# Substitutions in a minibinder against chemotaxis protein CheW

The target, CheW from Hyphomicrobiales (possibly a single domain): MSDVNTNHEEFIVFRVGEQEFCVEITSTREIRGWTPSTVLPHSPDYLLGVINLRGTILPIVDLAKRLGLHSEGPTERHVVIVVQVKDKMVGLLVNSVSDILEVKAEDLRDVPDLDNQASAEFFGRVVVLEERIICEVRLDRLVPDEVELAA

The starting design, a 66-residue minibinder: NLSPEETRRLDERQRRVMRRAKRKMRREGISAMVGTQIYLRLYHLLRNDPEEFLRVLREVEAYVAQ

The site lay mostly on strands of CheW. From the binder's second helix, Met33, Thr36, Tyr39, Leu40 and Tyr43 covered a largely hydrophobic surface that included target Ile25, Ile31, Val79, Val97 and Ile100. From its first helix, Arg15 and Lys22 formed salt bridges with target Glu102 and Asp99, respectively.

All structures and effects here were computed rather than measured, with each effect drawn from a comparison of predicted interfaces.

## T36R

Applied to the starting design, T36R was predicted to disfavor binding strongly. Binder Thr36 had rested against target Val97 and Ile100, and the variant could not be placed reliably on CheW. A long, charged arginine probably did not fit this hydrophobic spot. Threonine was kept.

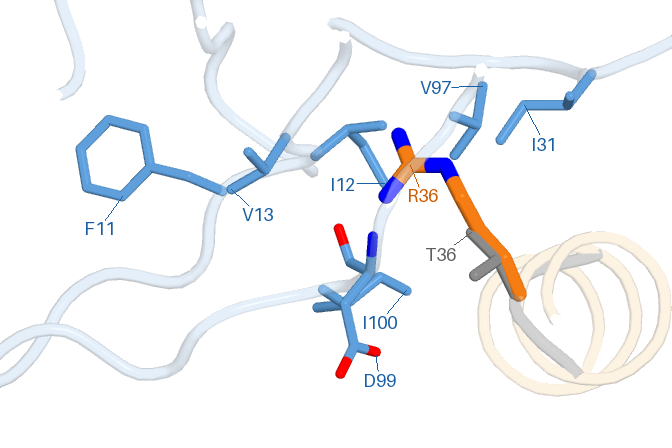
T36R laid onto the earlier pose near target Ile12, Val97 and Ile100, with the old side chain gray, the new one orange and target residues blue. The close-ups each come from a single predicted structure, whose polar contacts are dashed; the text counts only contacts that most of the models share.

## K22N and G35H

Compared with the starting design, K22N with G35H gave better predicted binding. Binder position 22 lost its salt bridge to target Asp99, and neither new side chain held a lasting contact, although binder Thr36 gained packing against target Ile12. These contacts did not readily explain the improvement. Both substitutions were carried forward.

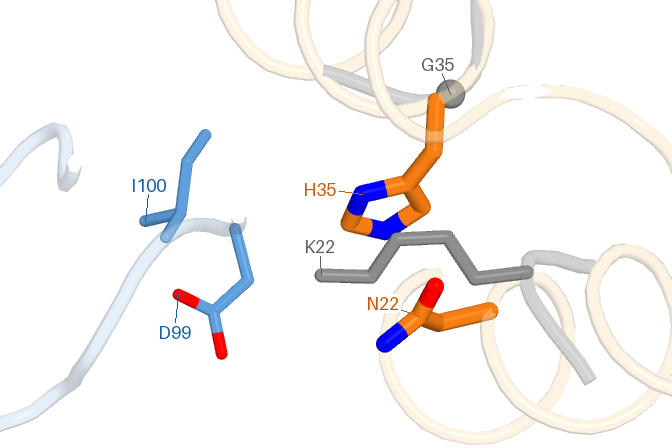
K22N and G35H with target Asp99 and Ile100.

## R15V

With R15V, predicted binding fell sharply below that of the best design so far. Binder Arg15 had both packed against target Glu102 and paired with its charge, and the variant had no dependable binding position. Short, uncharged valine presumably could not replace that pairing, and arginine stayed.

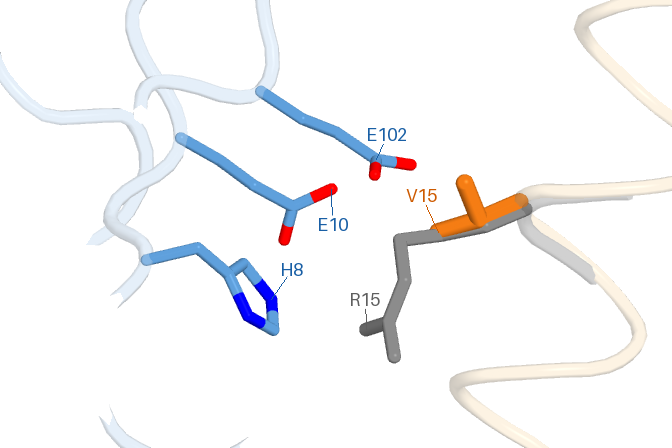
R15V laid onto the earlier pose, beside target His8, Glu10 and Glu102.

## M33Y

With M33Y in place, the binder was predicted to outbind the best design so far. Binder Met33 had lain against target Ile31 and Arg32. Tyrosine kept both contacts, reached target Val79 and hydrogen-bonded to the backbone of target Gly33. Its ring and hydroxyl may have outweighed the packing lost nearby at binder Thr36 and Leu40. M33Y was adopted.

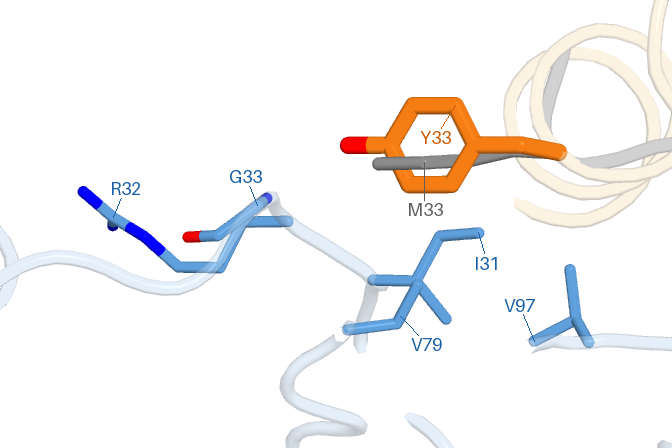
M33Y with target Ile31, Arg32, Gly33 and Val79.

## T36W and Y43F

For predicted binding to CheW, T36W with Y43F was highly detrimental. Binder Thr36 had sat among target Ile12, Ile31 and Ile100, and binder Tyr43 against target Ile25. No convincing complex emerged, and the pair was dropped. Crowding by tryptophan seemed plausible, but could not be separated from the loss of the tyrosine hydroxyl.

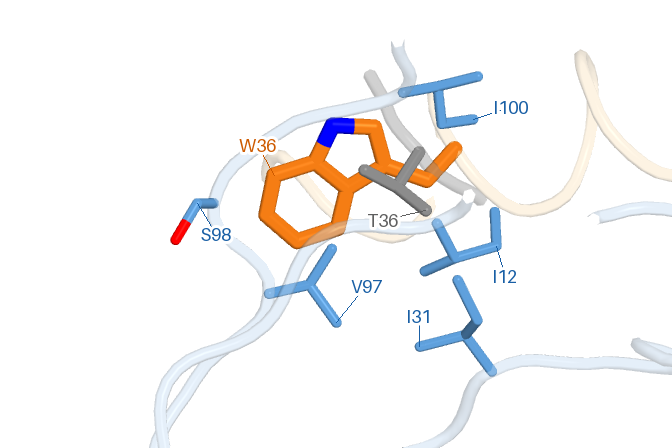
T36W among target Ile12, Ile31, Val97 and Ile100.

## R15S and R19H

Applied to the best design so far, R15S with R19H heavily disfavored modelled binding. Both binder arginines had formed salt bridges from the first helix to target Glu102, and without them the binder's placement became uncertain. Serine and a mostly neutral histidine probably offered that acid too little positive charge. Neither was retained.

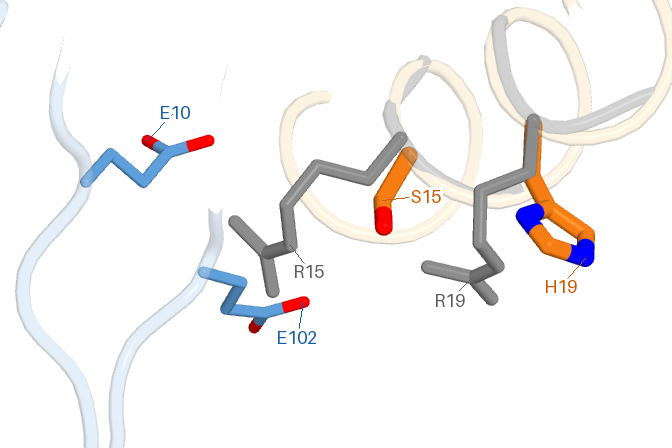
R15S and R19H laid onto the earlier pose, near target Glu10 and Glu102.

## A32V and Y43L

Against the best design so far, A32V with Y43L was predicted to bind far worse. In the binder's second helix, Ala32 had touched target Ser98 and Tyr43 had touched target Ile25. The variant found no reliable fit and was set aside. Branched valine may have crowded the target strand, or leucine may have replaced the ring poorly.

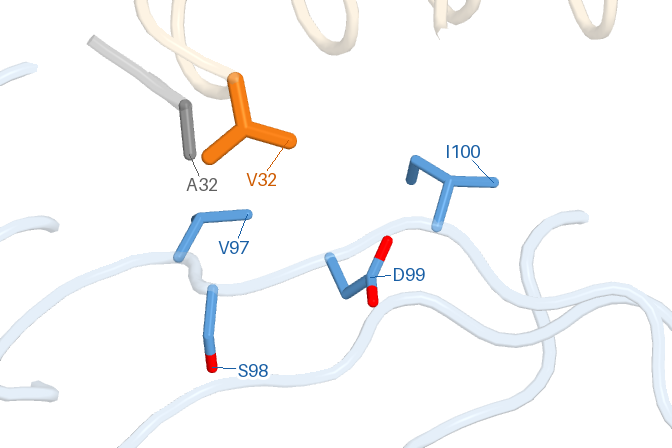
A32V beside target Val97, Ser98, Asp99 and Ile100.

## R19V and A32L

Expected binding dropped steeply with R19V and A32L. Binder Leu32 still met target Ser98, as alanine had, but Val19 lost the salt bridge to target Glu102. That loss offered a likely explanation, even though binder Arg15 gained a bridge to target Glu10. Leucine's bulk could also have contributed, and both were discarded.

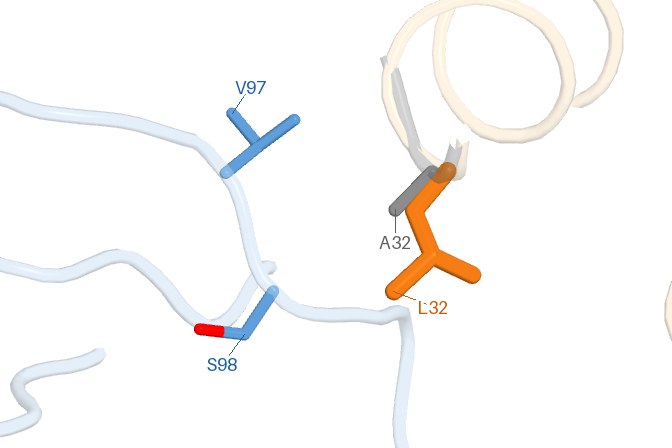
A32L with target Val97 and Ser98.

## Y33E and T36A

Carrying Y33E and T36A, the binder was predicted to roughly match the best design so far. Binder Glu33 only grazed the patch around target Ile31 that tyrosine had covered, and Ala36 kept just target Ile100, while binder Leu40 regained target Ile31. The contacts left it unclear why so much lost packing cost so little. The pair was not adopted.

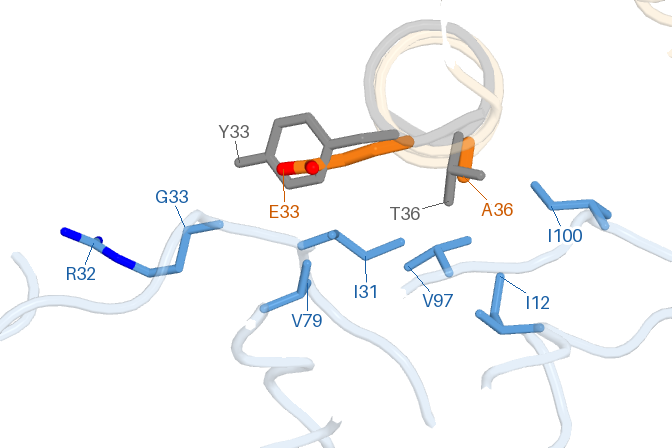
Y33E and T36A with target Ile31, Arg32, Val79 and Ile100.

## Y39M

For computed binding, Y39M was very detrimental. Binder Tyr39 had hydrogen-bonded to target Glu10 while lying against target Ile25 and Ile100, and methionine retained only the Ile100 contact. This boundary between charged and hydrophobic surface apparently suited a ring with a polar tip, and tyrosine remained.

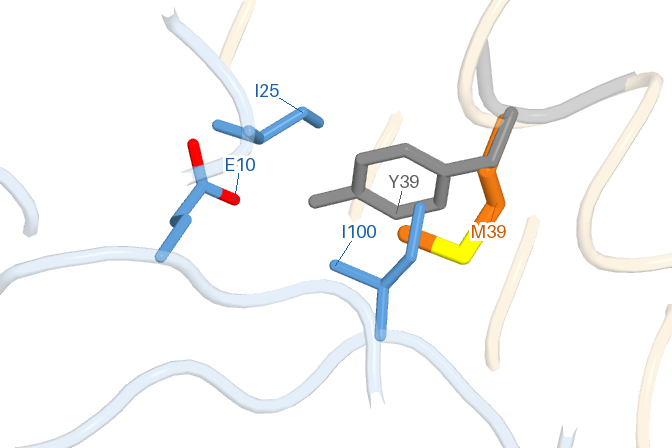
Y39M with target Glu10, Ile25 and Ile100.

## D11R

Introduced into the best design so far, D11R favored predicted binding. Asp11, in the binder's first helix, had held a negative charge near target Glu10. Arg11 made no persistent contact itself, so relief of repulsion was the likely benefit. Binder Arg15 also switched its salt bridge from target Glu102 to Glu10, and binder Tyr43 reached target Thr26. D11R was carried forward.

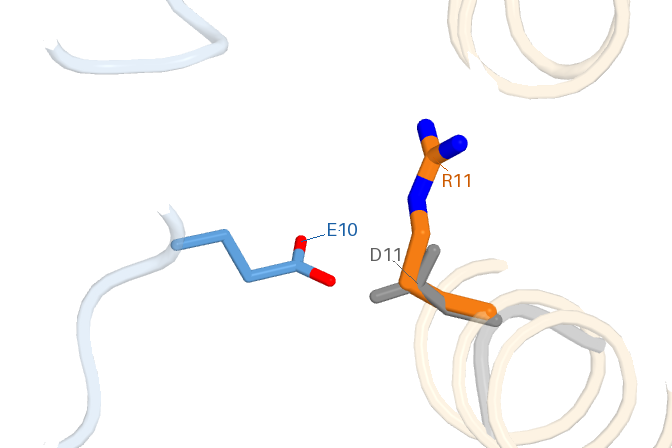
D11R near target Glu10.

## T36A

Relative to the best design so far, T36A alone was about equivalent in predicted binding. Binder position 36 lost target Ile31 but kept Ile100, while binder Gln37 gained a hydrogen bond to the backbone of target Ile31. Threonine's hydroxyl and branch thus seemed dispensable, but without a gain the substitution was not kept.

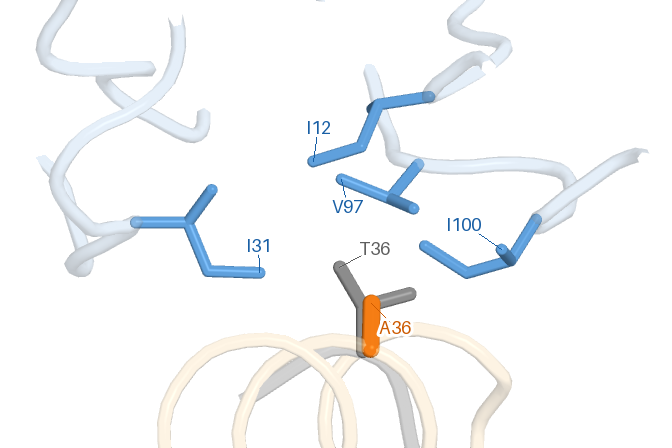
T36A with target Ile12, Ile31, Val97 and Ile100.

## L40H

Modelled binding went far down with L40H. Binder Leu40 had nestled among target Ile12, Ile25, Thr28 and Glu30. Histidine stayed in that area and hydrogen-bonded to both the side chain and backbone of target Thr28. The new bonds probably failed to repay the cost of burying a polar ring, and leucine was retained.

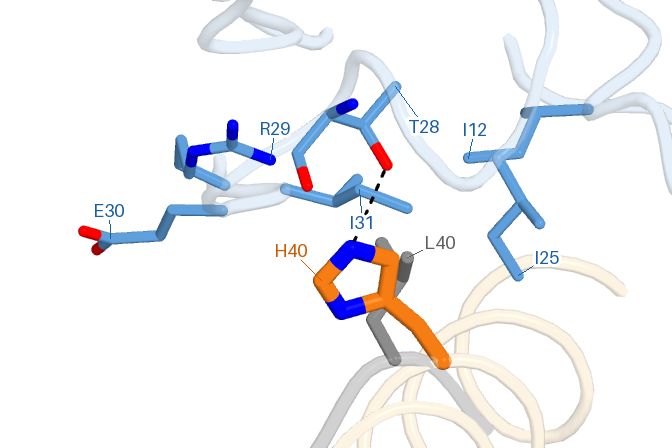
L40H among target Ile12, Ile25, Thr28 and Ile31.

## E12D and R15T

With E12D and R15T in place, the binder was expected to underperform the best design so far. Binder Glu12 had only brushed target Asn5, and aspartate held no contact. Binder Thr15 hydrogen-bonded to target Glu102 but lacked arginine's salt bridge to target Glu10, the likelier source of the decline. Neither substitution was kept.

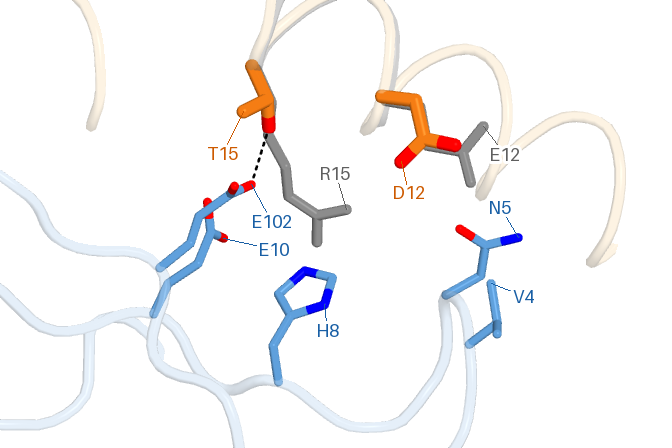
R15T and E12D with target Asn5, Glu10 and Glu102.

## Q37W

For predicted binding to the target, Q37W was essentially neutral. Tryptophan leaned on target Ile31 from the binder's second helix, as glutamine had. The position apparently had room for a large ring but little use for it, so glutamine stayed.

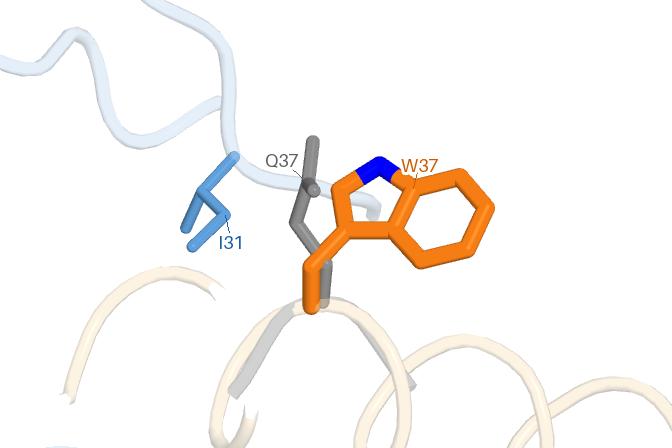
Q37W beside target Ile31.

## Y43L and A62E

Applied together to the best design so far, Y43L and A62E disfavored computed binding. Binder Leu43 kept target Ile25 but lost Thr26, while position 62, in the binder's third helix, had no stable target contact before or after. Leucine's shorter reach was the more direct explanation, though an indirect effect of the glutamate remained possible. The pair was dropped.

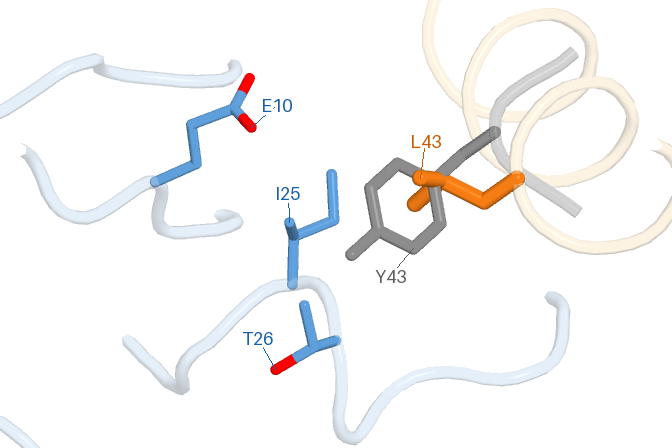
Y43L with target Glu10, Ile25 and Thr26.

## R15N and A32M

Set against the best design so far, R15N with A32M gave worse predicted binding. Binder Met32 spread from target Ser98 along the stretch from Val97 to Ile100, while binder Asn15 reduced the salt bridge with target Glu10 to a hydrogen bond. The added packing may not have made up for the missing charge. Both were left behind.

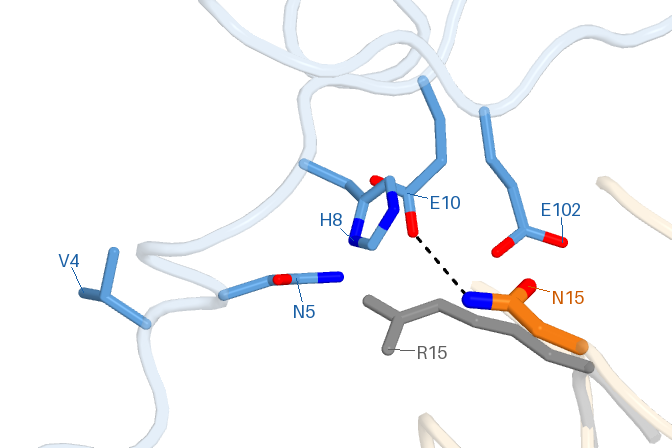
R15N near target His8, Glu10 and Glu102.

## R15K and Q37S

Predicted binding stayed about level with R15K and Q37S. Binder Lys15 formed its salt bridge with target Glu102 instead of Glu10, and binder Arg19 lost its own bridge to that Glu102. Binder Ser37 still touched target Ile31. Preserving the positive charge probably explained the tolerance for lysine, but the best design so far was unchanged.

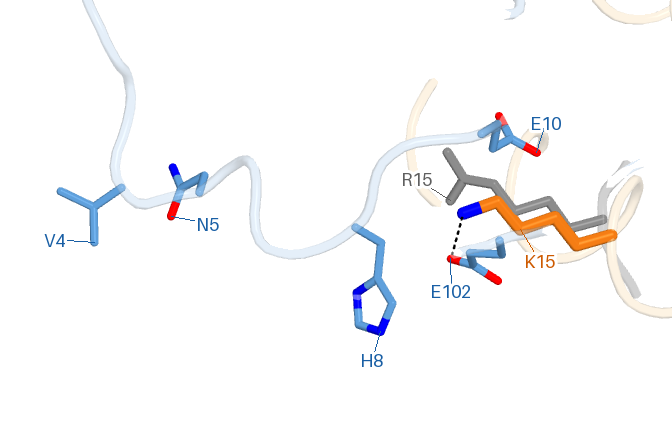
R15K near target His8, Glu10 and Glu102.

## N22K and T36A

With N22K and T36A in place, the binder was predicted to outbind the best design so far. Where asparagine had made no lasting contact, binder Lys22 restored the salt bridge to target Asp99 and hydrogen-bonded to the backbone of target Ile100. Binder Ala36 kept target Ile100 and lost Ile31. Because T36A alone had been neutral in the same design, lysine probably supplied the gain. Both were kept.

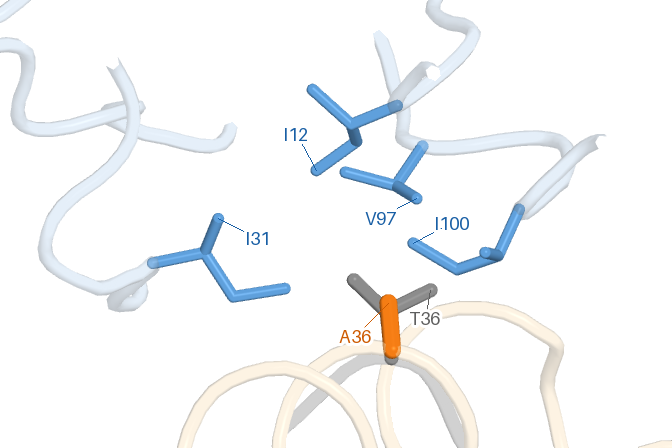
T36A among target Ile12, Ile31, Val97 and Ile100.

## D11R, M33Y, G35H and T36A together

The best design overall: NLSPEETRRLRERQRRVMRRAKRKMRREGISAYVHAQIYLRLYHLLRNDPEEFLRVLREVEAYVAQ

This design was predicted to bind far better than the start, with a confidently modelled interface. Binder position 22 had returned to lysine, and His35 now lay against target Ile100. The benefit of restoring lysine suggested that G35H had driven the gain it shared with K22N, although G35H was never tried alone.

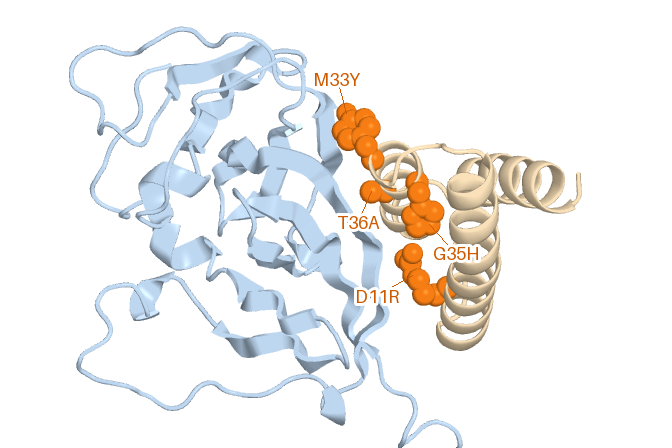
The whole final complex, with the target pale blue, the binder pale orange and side chains that differ from the start as orange spheres.

## What CheW wants from a binder

The predictions favored positive charge along the binder's first helix, facing target Glu10, Asp99 and Glu102. That meant arginine or lysine at position 15, arginine at 19, lysine at 22 and no aspartate at 11. Binder Arg26 also paired with target Asp99 but was never varied.

On the binder's second helix, they favored Tyr39 to span target Glu10 and Ile100, and hydrophobic Leu40 against target Ile25 and Ile31. Binder Ala32, His35 and Tyr43 also appeared preferable, on evidence from paired substitutions only. Tyrosine improved on methionine at binder position 33, although glutamate was tolerated there alongside T36A. Position 36 suited a small side chain, alanine or threonine, whereas 37 accepted various sizes.

The predictions argued against bulk at binder position 36, uncharged residues at 15 or 19, methionine at 39 and a polar ring at 40, even one that added hydrogen bonds.